# Editing a nanobody against a Micrococcales Aha1-like domain

The starting design was a 125-residue nanobody that sat against its target mainly through CDR3, with CDR2 alongside. The target was an Activator of Hsp90 ATPase homologue 1/2-like C-terminal domain-containing protein from Micrococcales, possibly just one domain of it. All structures and binding effects described here were computed by a prediction model, not measured at the bench.

Target sequence: MSENHVARATVRIPAPAETVWDTLVDPEATWMMGARVSSTYVVGVPITFHGEWEGKPFEDHGEILEVDRPRRLHYTHYSPLSGQPDTPENYHHLTFTFEEHDGSTEVTLEQDGNGSPEEAEHATANWEQVLAALRDAVAPDAEAGSPT

Starting nanobody: DVQLVESGGGLVNPGGSLRLSCAASGRSFSDRIYGWFRQAPGKEREFVVAINQNDDTYDAVSLEGRFTISRDNAKNTVYLQINSLRPEDTAVYYCASVSPSNAFFLYRPNGYYYWGQGTLVTVSS

The two are predicted to dock like this:
């Protein structure tokens, strides 16, 4: 029996789903923890994550599994930082869904591969921060809240 | 469910060395990422070093290689070797752990779910 607990983070972004999608896949955007995310977004092609921490580069990678613009994006993710072998069972799945209502979009990210419900809940909190960065990239004035 | 207990902190002279231990209990020890973080008075908790499931290690460049992480799977213990101690190394040192599935967050304190209570290292001036 496989224990596969899913982190599930949600953010509301005051923009149409196509705008949110185009920001999410923009190769110049750094909303994912400063990493540049690169792919041609065709089912079966690679997706890569290039970043740097304290002057040391890192590179994660995966494969695009589903592309249904602007409603659903599904890909796998493997990080060499894990120390796990680069084999299919050590890739986790990221699934983004985009539901537009009245000019705003609810983005939900699901990330599997968590070893317990508690760790999935913790990962949810981390992904919520990442999704908040996406919201800031799409709609910086709306995310800032009150004028200063 | 993982529990982490640090030990080995204390008062040391500048230029000295110290080894901290982190006893881990609970889920499988060898299947996790472990990190050391530190927090000086009035500062935010900062990354020191980490060790992944394959024993690859990652250290903060600003610490100039003076900090080395290791582990002993037979004793379920993670170690931090601190060399060439300086007064600015005075801090509470924390052991932490995160699953490999969240390795993307390895360098960030918020990425780690399990934390020890910390052990104080004081370097005399």
């Amino acid at each position: 029996m496989s224990e596969n607990h899913v982190a599930r983070a949600t953010v509301r972004i005051p923009a149409p789903a196509e705008t949110v999608w185009d920001t999410l896949v923009d190769p110049e955007a750094t909303w994912m923890m400063g990493a540049r995310v690169s792919s041609t977004y065709v089912v079966g092609v690679p997706i890569t994550f290039h970043g740097e921490w304290e002057g040391k580069p890192f590179e994660d990678h995966g494969e695009i599994l589903e592309v249904d613009r602007p409603r659903r994006l599904h890909y796998t993710h493997y990080s060499p930082l894990s120390g796990q072998p680069d084999t299919p069972e050590n890739y986790h799945h990221l699934t983004f869904t985009f539901e537009e209502h009245d000019g705003s979009t609810e983005v939900t990210l699901e990330q599997d591969g968590n070893g317990s419900p508690e760790e999935a809940e913790h990962a949810t909190a981390n992904w919520e921060q990442v999704l908040a960065a996406l919201r800031d990239a799409v709609a910086p004035d709306a995310e800032a809240g009150s004028p200063t | 469910d993982v529990q982490l207990v640090e030990s080995g902190g204390g008062l040391v002279n500048p230029g000295g060395s110290l080894r901290l231990s982190c006893a881990a209990s609970g889920r499988s020890f060898s299947d996790r990422i472990y990190g050391w973080f530190r927090q000086a008075p009035g500062k935010e908790r900062e990354f020191v070093v980490a060790i992944n499931q394959n024993d690859d290690t990652y250290d903060a460049v600003s610490l100039e290689g003076r900090f080395t992480i290791s582990r002993d799977n037979a004793k379920n213990t993670v170690y931090l070797q601190i060399n060439s101690l300086r007064p600015e190394d005075t801090a509470v040192y924390y052991c932490a752990s995160v699953s490999p599935s969240n390795a993307f967050f390895l360098y960030r304190p918020n990425g780690y779910y399990y934390w020890g209570q910390g052990t104080l290292v004081t370097v005399s001036s």

Numbering runs sequentially along each chain, not by an antibody scheme. In CDR3, F104, F105, Y107 and R108 covered a largely hydrophobic target patch including M33, W53, F58 and W127. CDR2 lay along target K56 and L81 to G83, while binder R32, Y113 and Y114 met the target helix around E119. Each mutant was made from the best design at that point, called the parent sequence.

## Mutant 1: Y58L

Y58L in CDR2 was expected to reduce affinity. Leucine kept the tyrosine's contact with target L81 and also reached K56, but neighbouring binder D59 lost its backbone hydrogen bond to K56. A hydrophobic side chain alone apparently could not stand in for tyrosine.

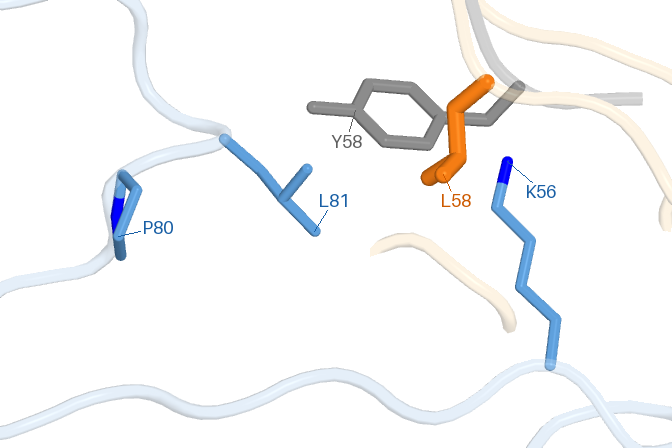
Y58L beside target K56, P80 and L81, with the old side chain gray, the new one orange and target residues blue. The close-ups each come from a single predicted structure, whose polar contacts are dashed; the text follows the consensus of the predictions, so the two can differ.

## Mutant 2: I33S

I33S in CDR1 left predicted binding about the same and was not kept. Both isoleucine and the small, polar serine only grazed target L81 and S82, so there was probably little packing to lose.

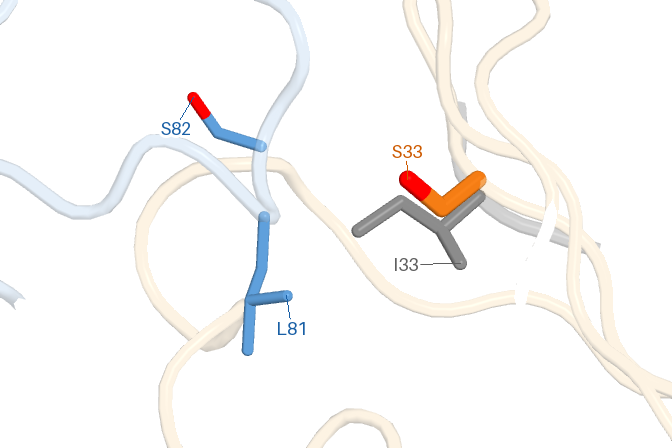
I33S near target L81 and S82.

## Mutant 3: Y114K

With Y114K in CDR3, the nanobody was about as likely to bind, by the model, and the parent sequence stayed. Tyrosine had rested against target E119. Lysine found no lasting partner despite that nearby negative charge, although binder S99 gained a hydrogen bond to E119, perhaps compensating.

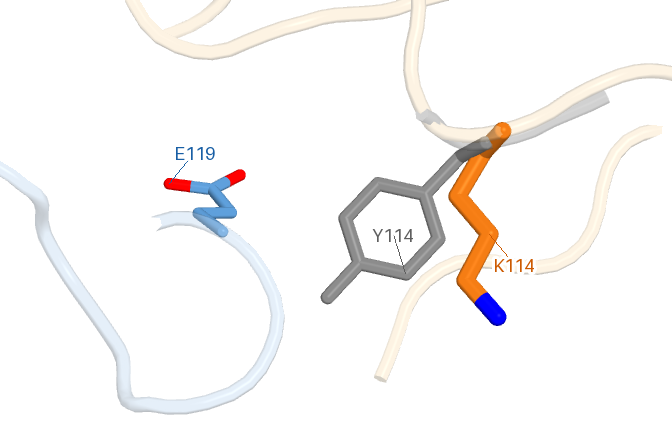
Y114K with target E119.

## Mutant 4: F104V and Y114W

Pairing F104V with Y114W in CDR3 gave a predicted loss. The phenylalanine had contacted target M32, M33, F58 and H77, whereas the shorter valine reached only H77. Tryptophan preserved the contact with target E119. An underfilled hydrophobic patch seemed the likelier cause, though neither edit was tested alone.

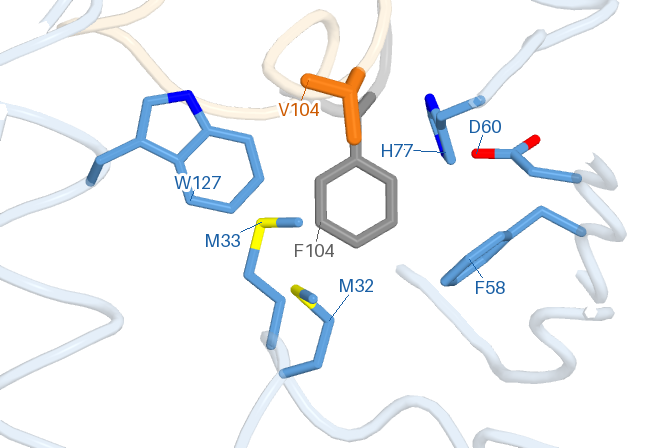
F104V among target M32, M33, F58, D60, H77 and W127.

## Mutant 5: F105L

F105L in CDR3 was predicted to be roughly neutral and was not adopted. Leucine retained target M33 but gave up the ring's contacts with N126, W127 and V130. Binder Y114 gained a hydrogen bond to target S116, but the contacts did not clearly explain why so much lost packing was tolerated.

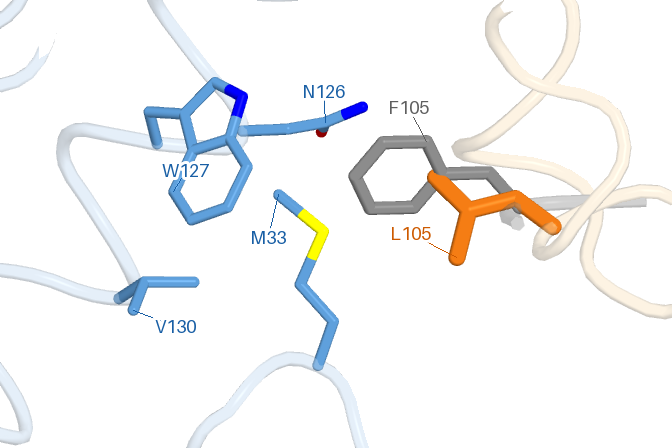
F105L beside target M33, N126, W127 and V130.

## Mutant 6: I33V

The model made the CDR1 mutant I33V less likely to bind. Valine still brushed target S82 and lost only a marginal contact with L81. Since the smaller serine had been tolerated here, neither size nor contacts accounted for the result.

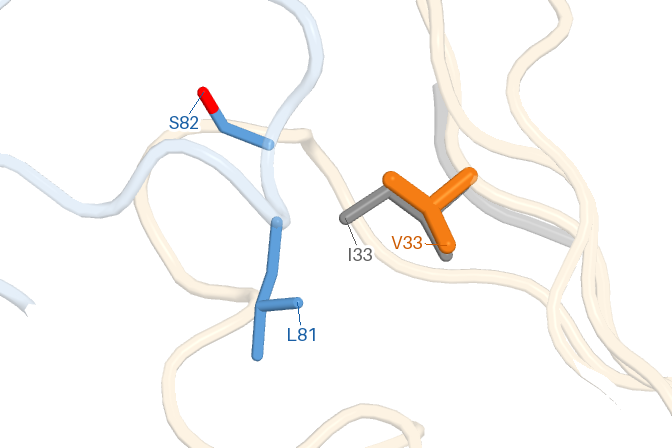
I33V near target L81 and S82.

## Mutant 7: P100G and Y113L

Together, the CDR3 edits P100G and Y113L left expected affinity about level, and neither was kept. Glycine largely withdrew from target S82 and Q84, where proline had rested. Leucine matched the tyrosine's contacts with target E118, E119 and H122, suggesting that this packing did not require a ring.

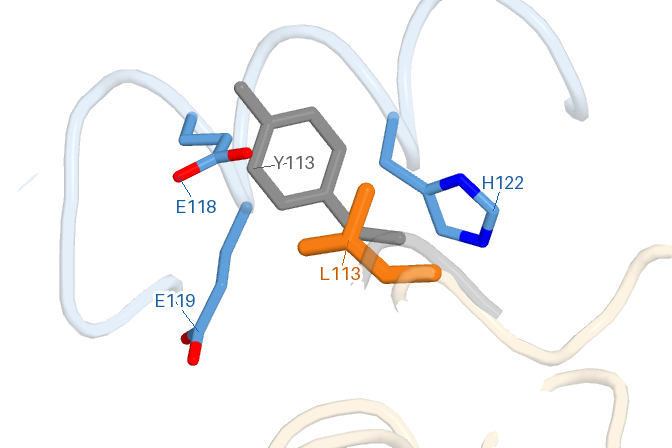
Y113L against target E118, E119 and H122.

## Mutant 8: R108W

R108W in CDR3 was expected to enhance affinity, and it entered the parent sequence. Arginine had leaned on target M33; tryptophan kept that contact and added W53. A broad, uncharged ring probably suited these methionine and tryptophan surfaces better than a flexible, charged side chain, which is costly to shield from water.

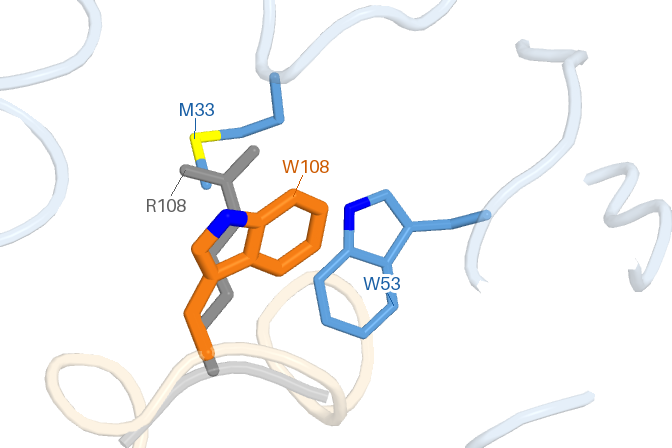
R108W with target M33 and W53.

## Mutant 9: F104W and F105I

Adding F104W and F105I to the new parent sequence brought a predicted loss. At binder position 104, tryptophan kept target M33 and reached W127 but left M32, A35 and H77. At 105, isoleucine touched target F58 in place of M33, N126, W127 and V130. The pair remained hydrophobic, so the problem was plausibly one of shape.

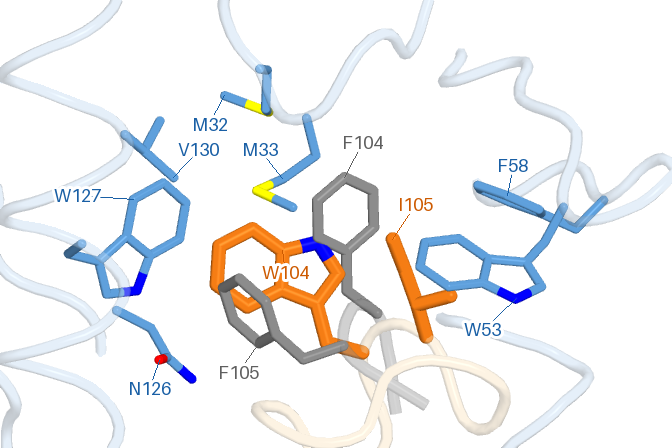
F104W and F105I among target M32, M33, W53, F58, N126, W127 and V130.

## Mutant 10: D59L and A103G

D59L in CDR2 plus A103G in CDR3 made binding less likely, by the model. Leucine formed a backbone hydrogen bond to target K56 but could not reproduce the aspartate's salt bridge. Glycine lacked the methyl group of alanine, which had nestled against target L81 and S82. Either change could have been responsible.

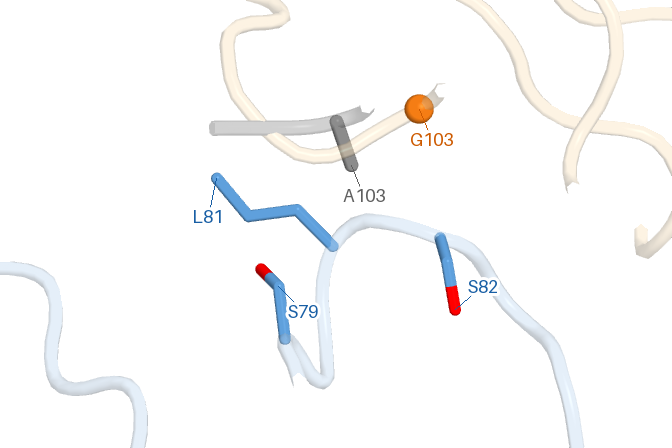
A103G near target S79, L81 and S82.

## Mutant 11: Y112N and Y113F

The CDR3 edits Y112N and Y113F produced a predicted gain, and both joined R108W in the parent sequence. Y112 had offered only a backbone hydrogen bond to target H122. Asparagine fitted against H122, A125 and N126, hydrogen bonding to N126 through both backbone and side chain.

Meanwhile, F113 only skimmed target H122, giving up the tyrosine's packing on E118, E119 and H122, and the binder's pose shifted. A compact amide may have suited this polar stretch of helix, but the two edits were not separated.

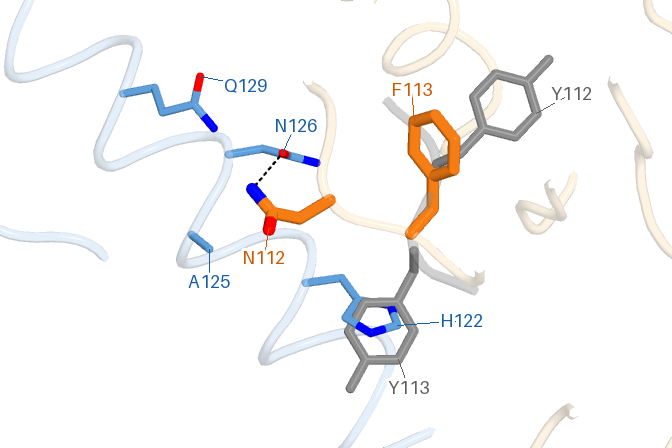
Y112N and Y113F near target H122, A125, N126 and Q129, with the old binder laid onto the new pose.

## Mutant 12: Y58F

Y58F in CDR2 was expected to reduce affinity. The ring still met target L81, but contacts elsewhere slipped, including binder L106's backbone hydrogen bond to target W53. The deleted hydroxyl had shown no hydrogen bond to the target, so its contribution may have been indirect.

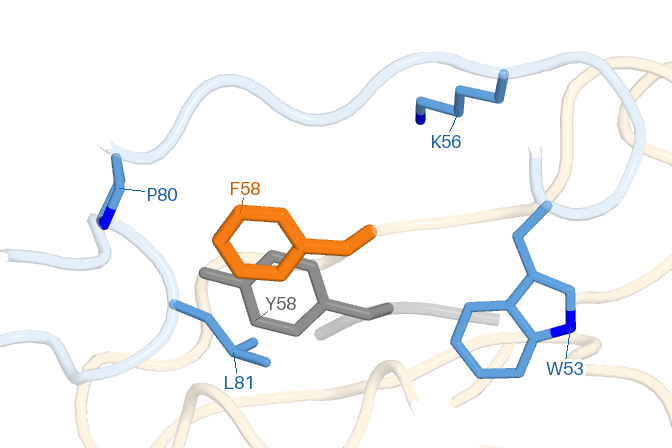
Y58F among target W53, K56, P80 and L81.

## Mutant 13: F105V and F113N

Combining F105V and F113N in CDR3 caused a large predicted loss. F105 had lain against target A123, N126 and W127, of which valine retained only N126. N113 made no stable contact, and binder R32 lost its salt bridge to target E119. Removing both rings may have loosened the hold along this helix.

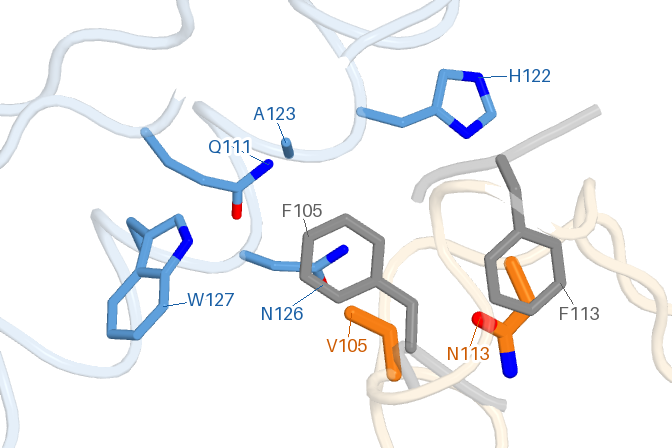
F105V and F113N with target Q111, H122, A123, N126 and W127.

## Mutant 14: R27S and N102Y

With R27S in CDR1 and N102Y in CDR3, the design was less likely to bind, by the model. Serine dropped the arginine's hydrogen bond to the backbone of target G115. Tyrosine traded the asparagine's hydrogen bonds to target Q111 and N114 for one to E119, plus packing along the helix. The added bulk apparently did not make up for the lost polar contacts.

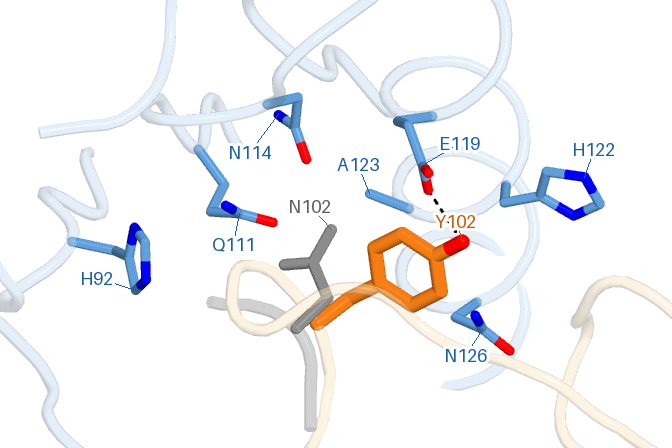
N102Y among target H92, Q111, N114, E119, H122, A123 and N126.

## Mutant 15: F113L

F113L in CDR3 resulted in a predicted loss. Both side chains made only glancing contact with target H122. However, neighbouring binder N112 lost its side-chain hydrogen bond and packing with target N126 and bonded to H122 instead. The phenylalanine may therefore have helped to position its neighbour.

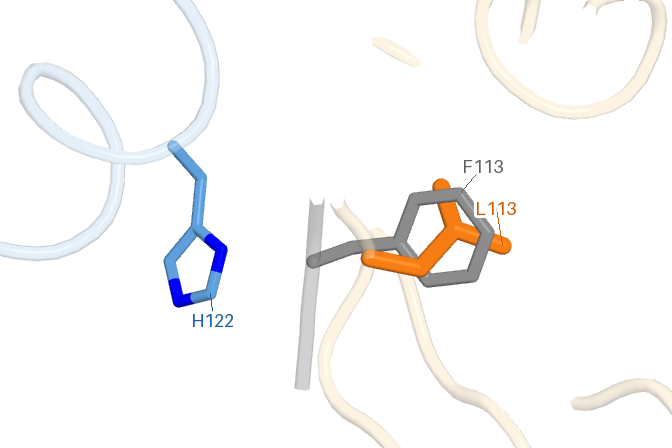
F113L beside target H122.

## Mutant 16: Y58L and Y107I

Y58L in CDR2 with Y107I in CDR3 was expected to reduce affinity. Isoleucine still touched target W53 and F58 but could not supply Y107's hydrogen bonds to target D60 and S79. Binder position 58 moved from target L81 to W53 and K56. Because Y58L alone had been unfavorable earlier, the loss could not be pinned on Y107I.

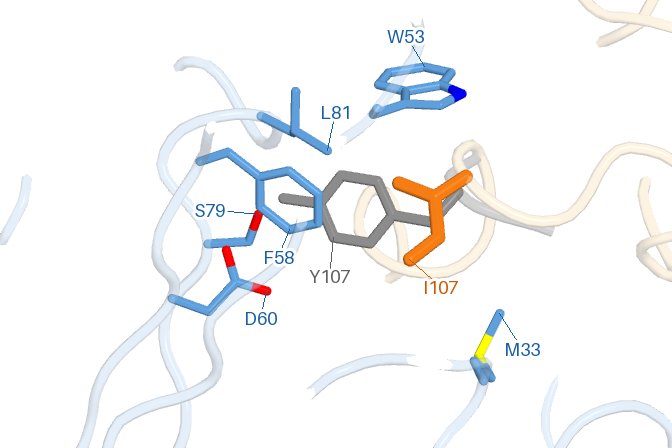
Y107I among target M33, W53, F58, D60, S79 and L81.

## Mutant 17: W108Y and N112Y

The CDR3 pair W108Y and N112Y gave a predicted loss. W108 had by then spanned target M33, N126, W127 and V130, whereas tyrosine met only M33 and W53. Restoring Y112 replaced the hydrogen bonds to target N126 with the original backbone bond to H122. Both edits withdrew contacts around N126, which probably contributed.

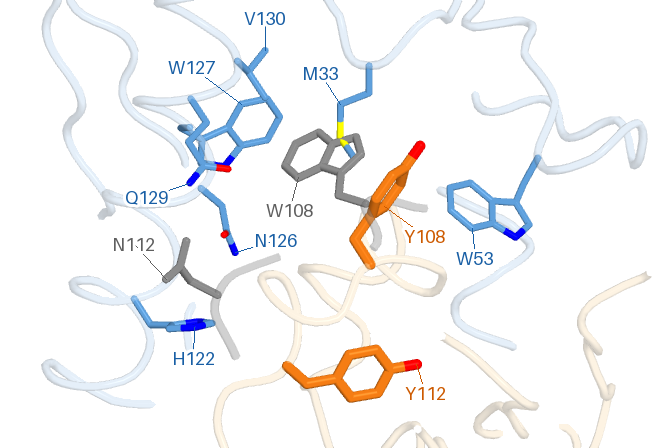
W108Y and N112Y with target M33, W53, H122, N126, W127, Q129 and V130.

## The final design and what the target wants

The best design was mutant 11, carrying R108W, Y112N and Y113F. It was more likely to bind than the starting design, by the model, and its interface was predicted with confidence.

Final sequence: DVQLVESGGGLVNPGGSLRLSCAASGRSFSDRIYGWFRQAPGKEREFVVAINQNDDTYDAVSLEGRFTISRDNAKNTVYLQINSLRPEDTAVYYCASVSPSNAFFLYWPNGNFYWGQGTLVTVSS

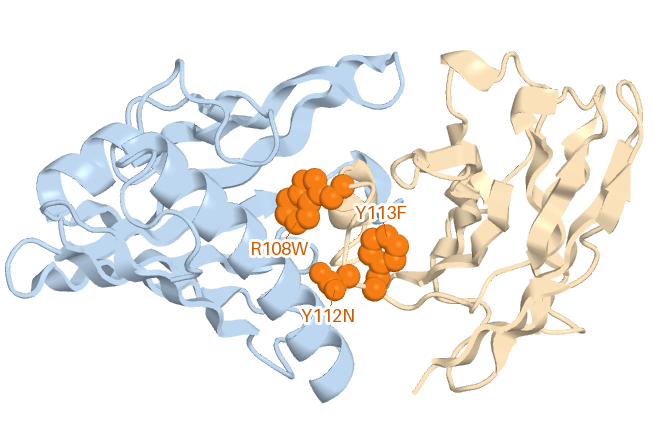
The final complex, with the target pale blue, the binder pale orange and side chains that differ from the start as orange spheres.

The predictions favored an aromatic CDR3 over the target's hydrophobic patch around M33, W53 and W127. Tryptophan at binder position 108 had the clearest support, as a single edit. F104, F105 and Y107 completed that surface, with Y107 also hydrogen bonding to target D60 and S79. Leucine was tolerated at 105 in the starting design.

Around this core, the model preferred compact polar side chains: binder N112 facing target N126, N102 facing target Q111 and N114, and D59 paired with target K56, though each was tested only in a double edit. It also favored tyrosine at binder position 58 and, alongside N112, phenylalanine over leucine at 113.

The predictions argued against I33V and against combinations that put valine or isoleucine in place of the core aromatics, glycine at 103, or tyrosine at 102 or 112.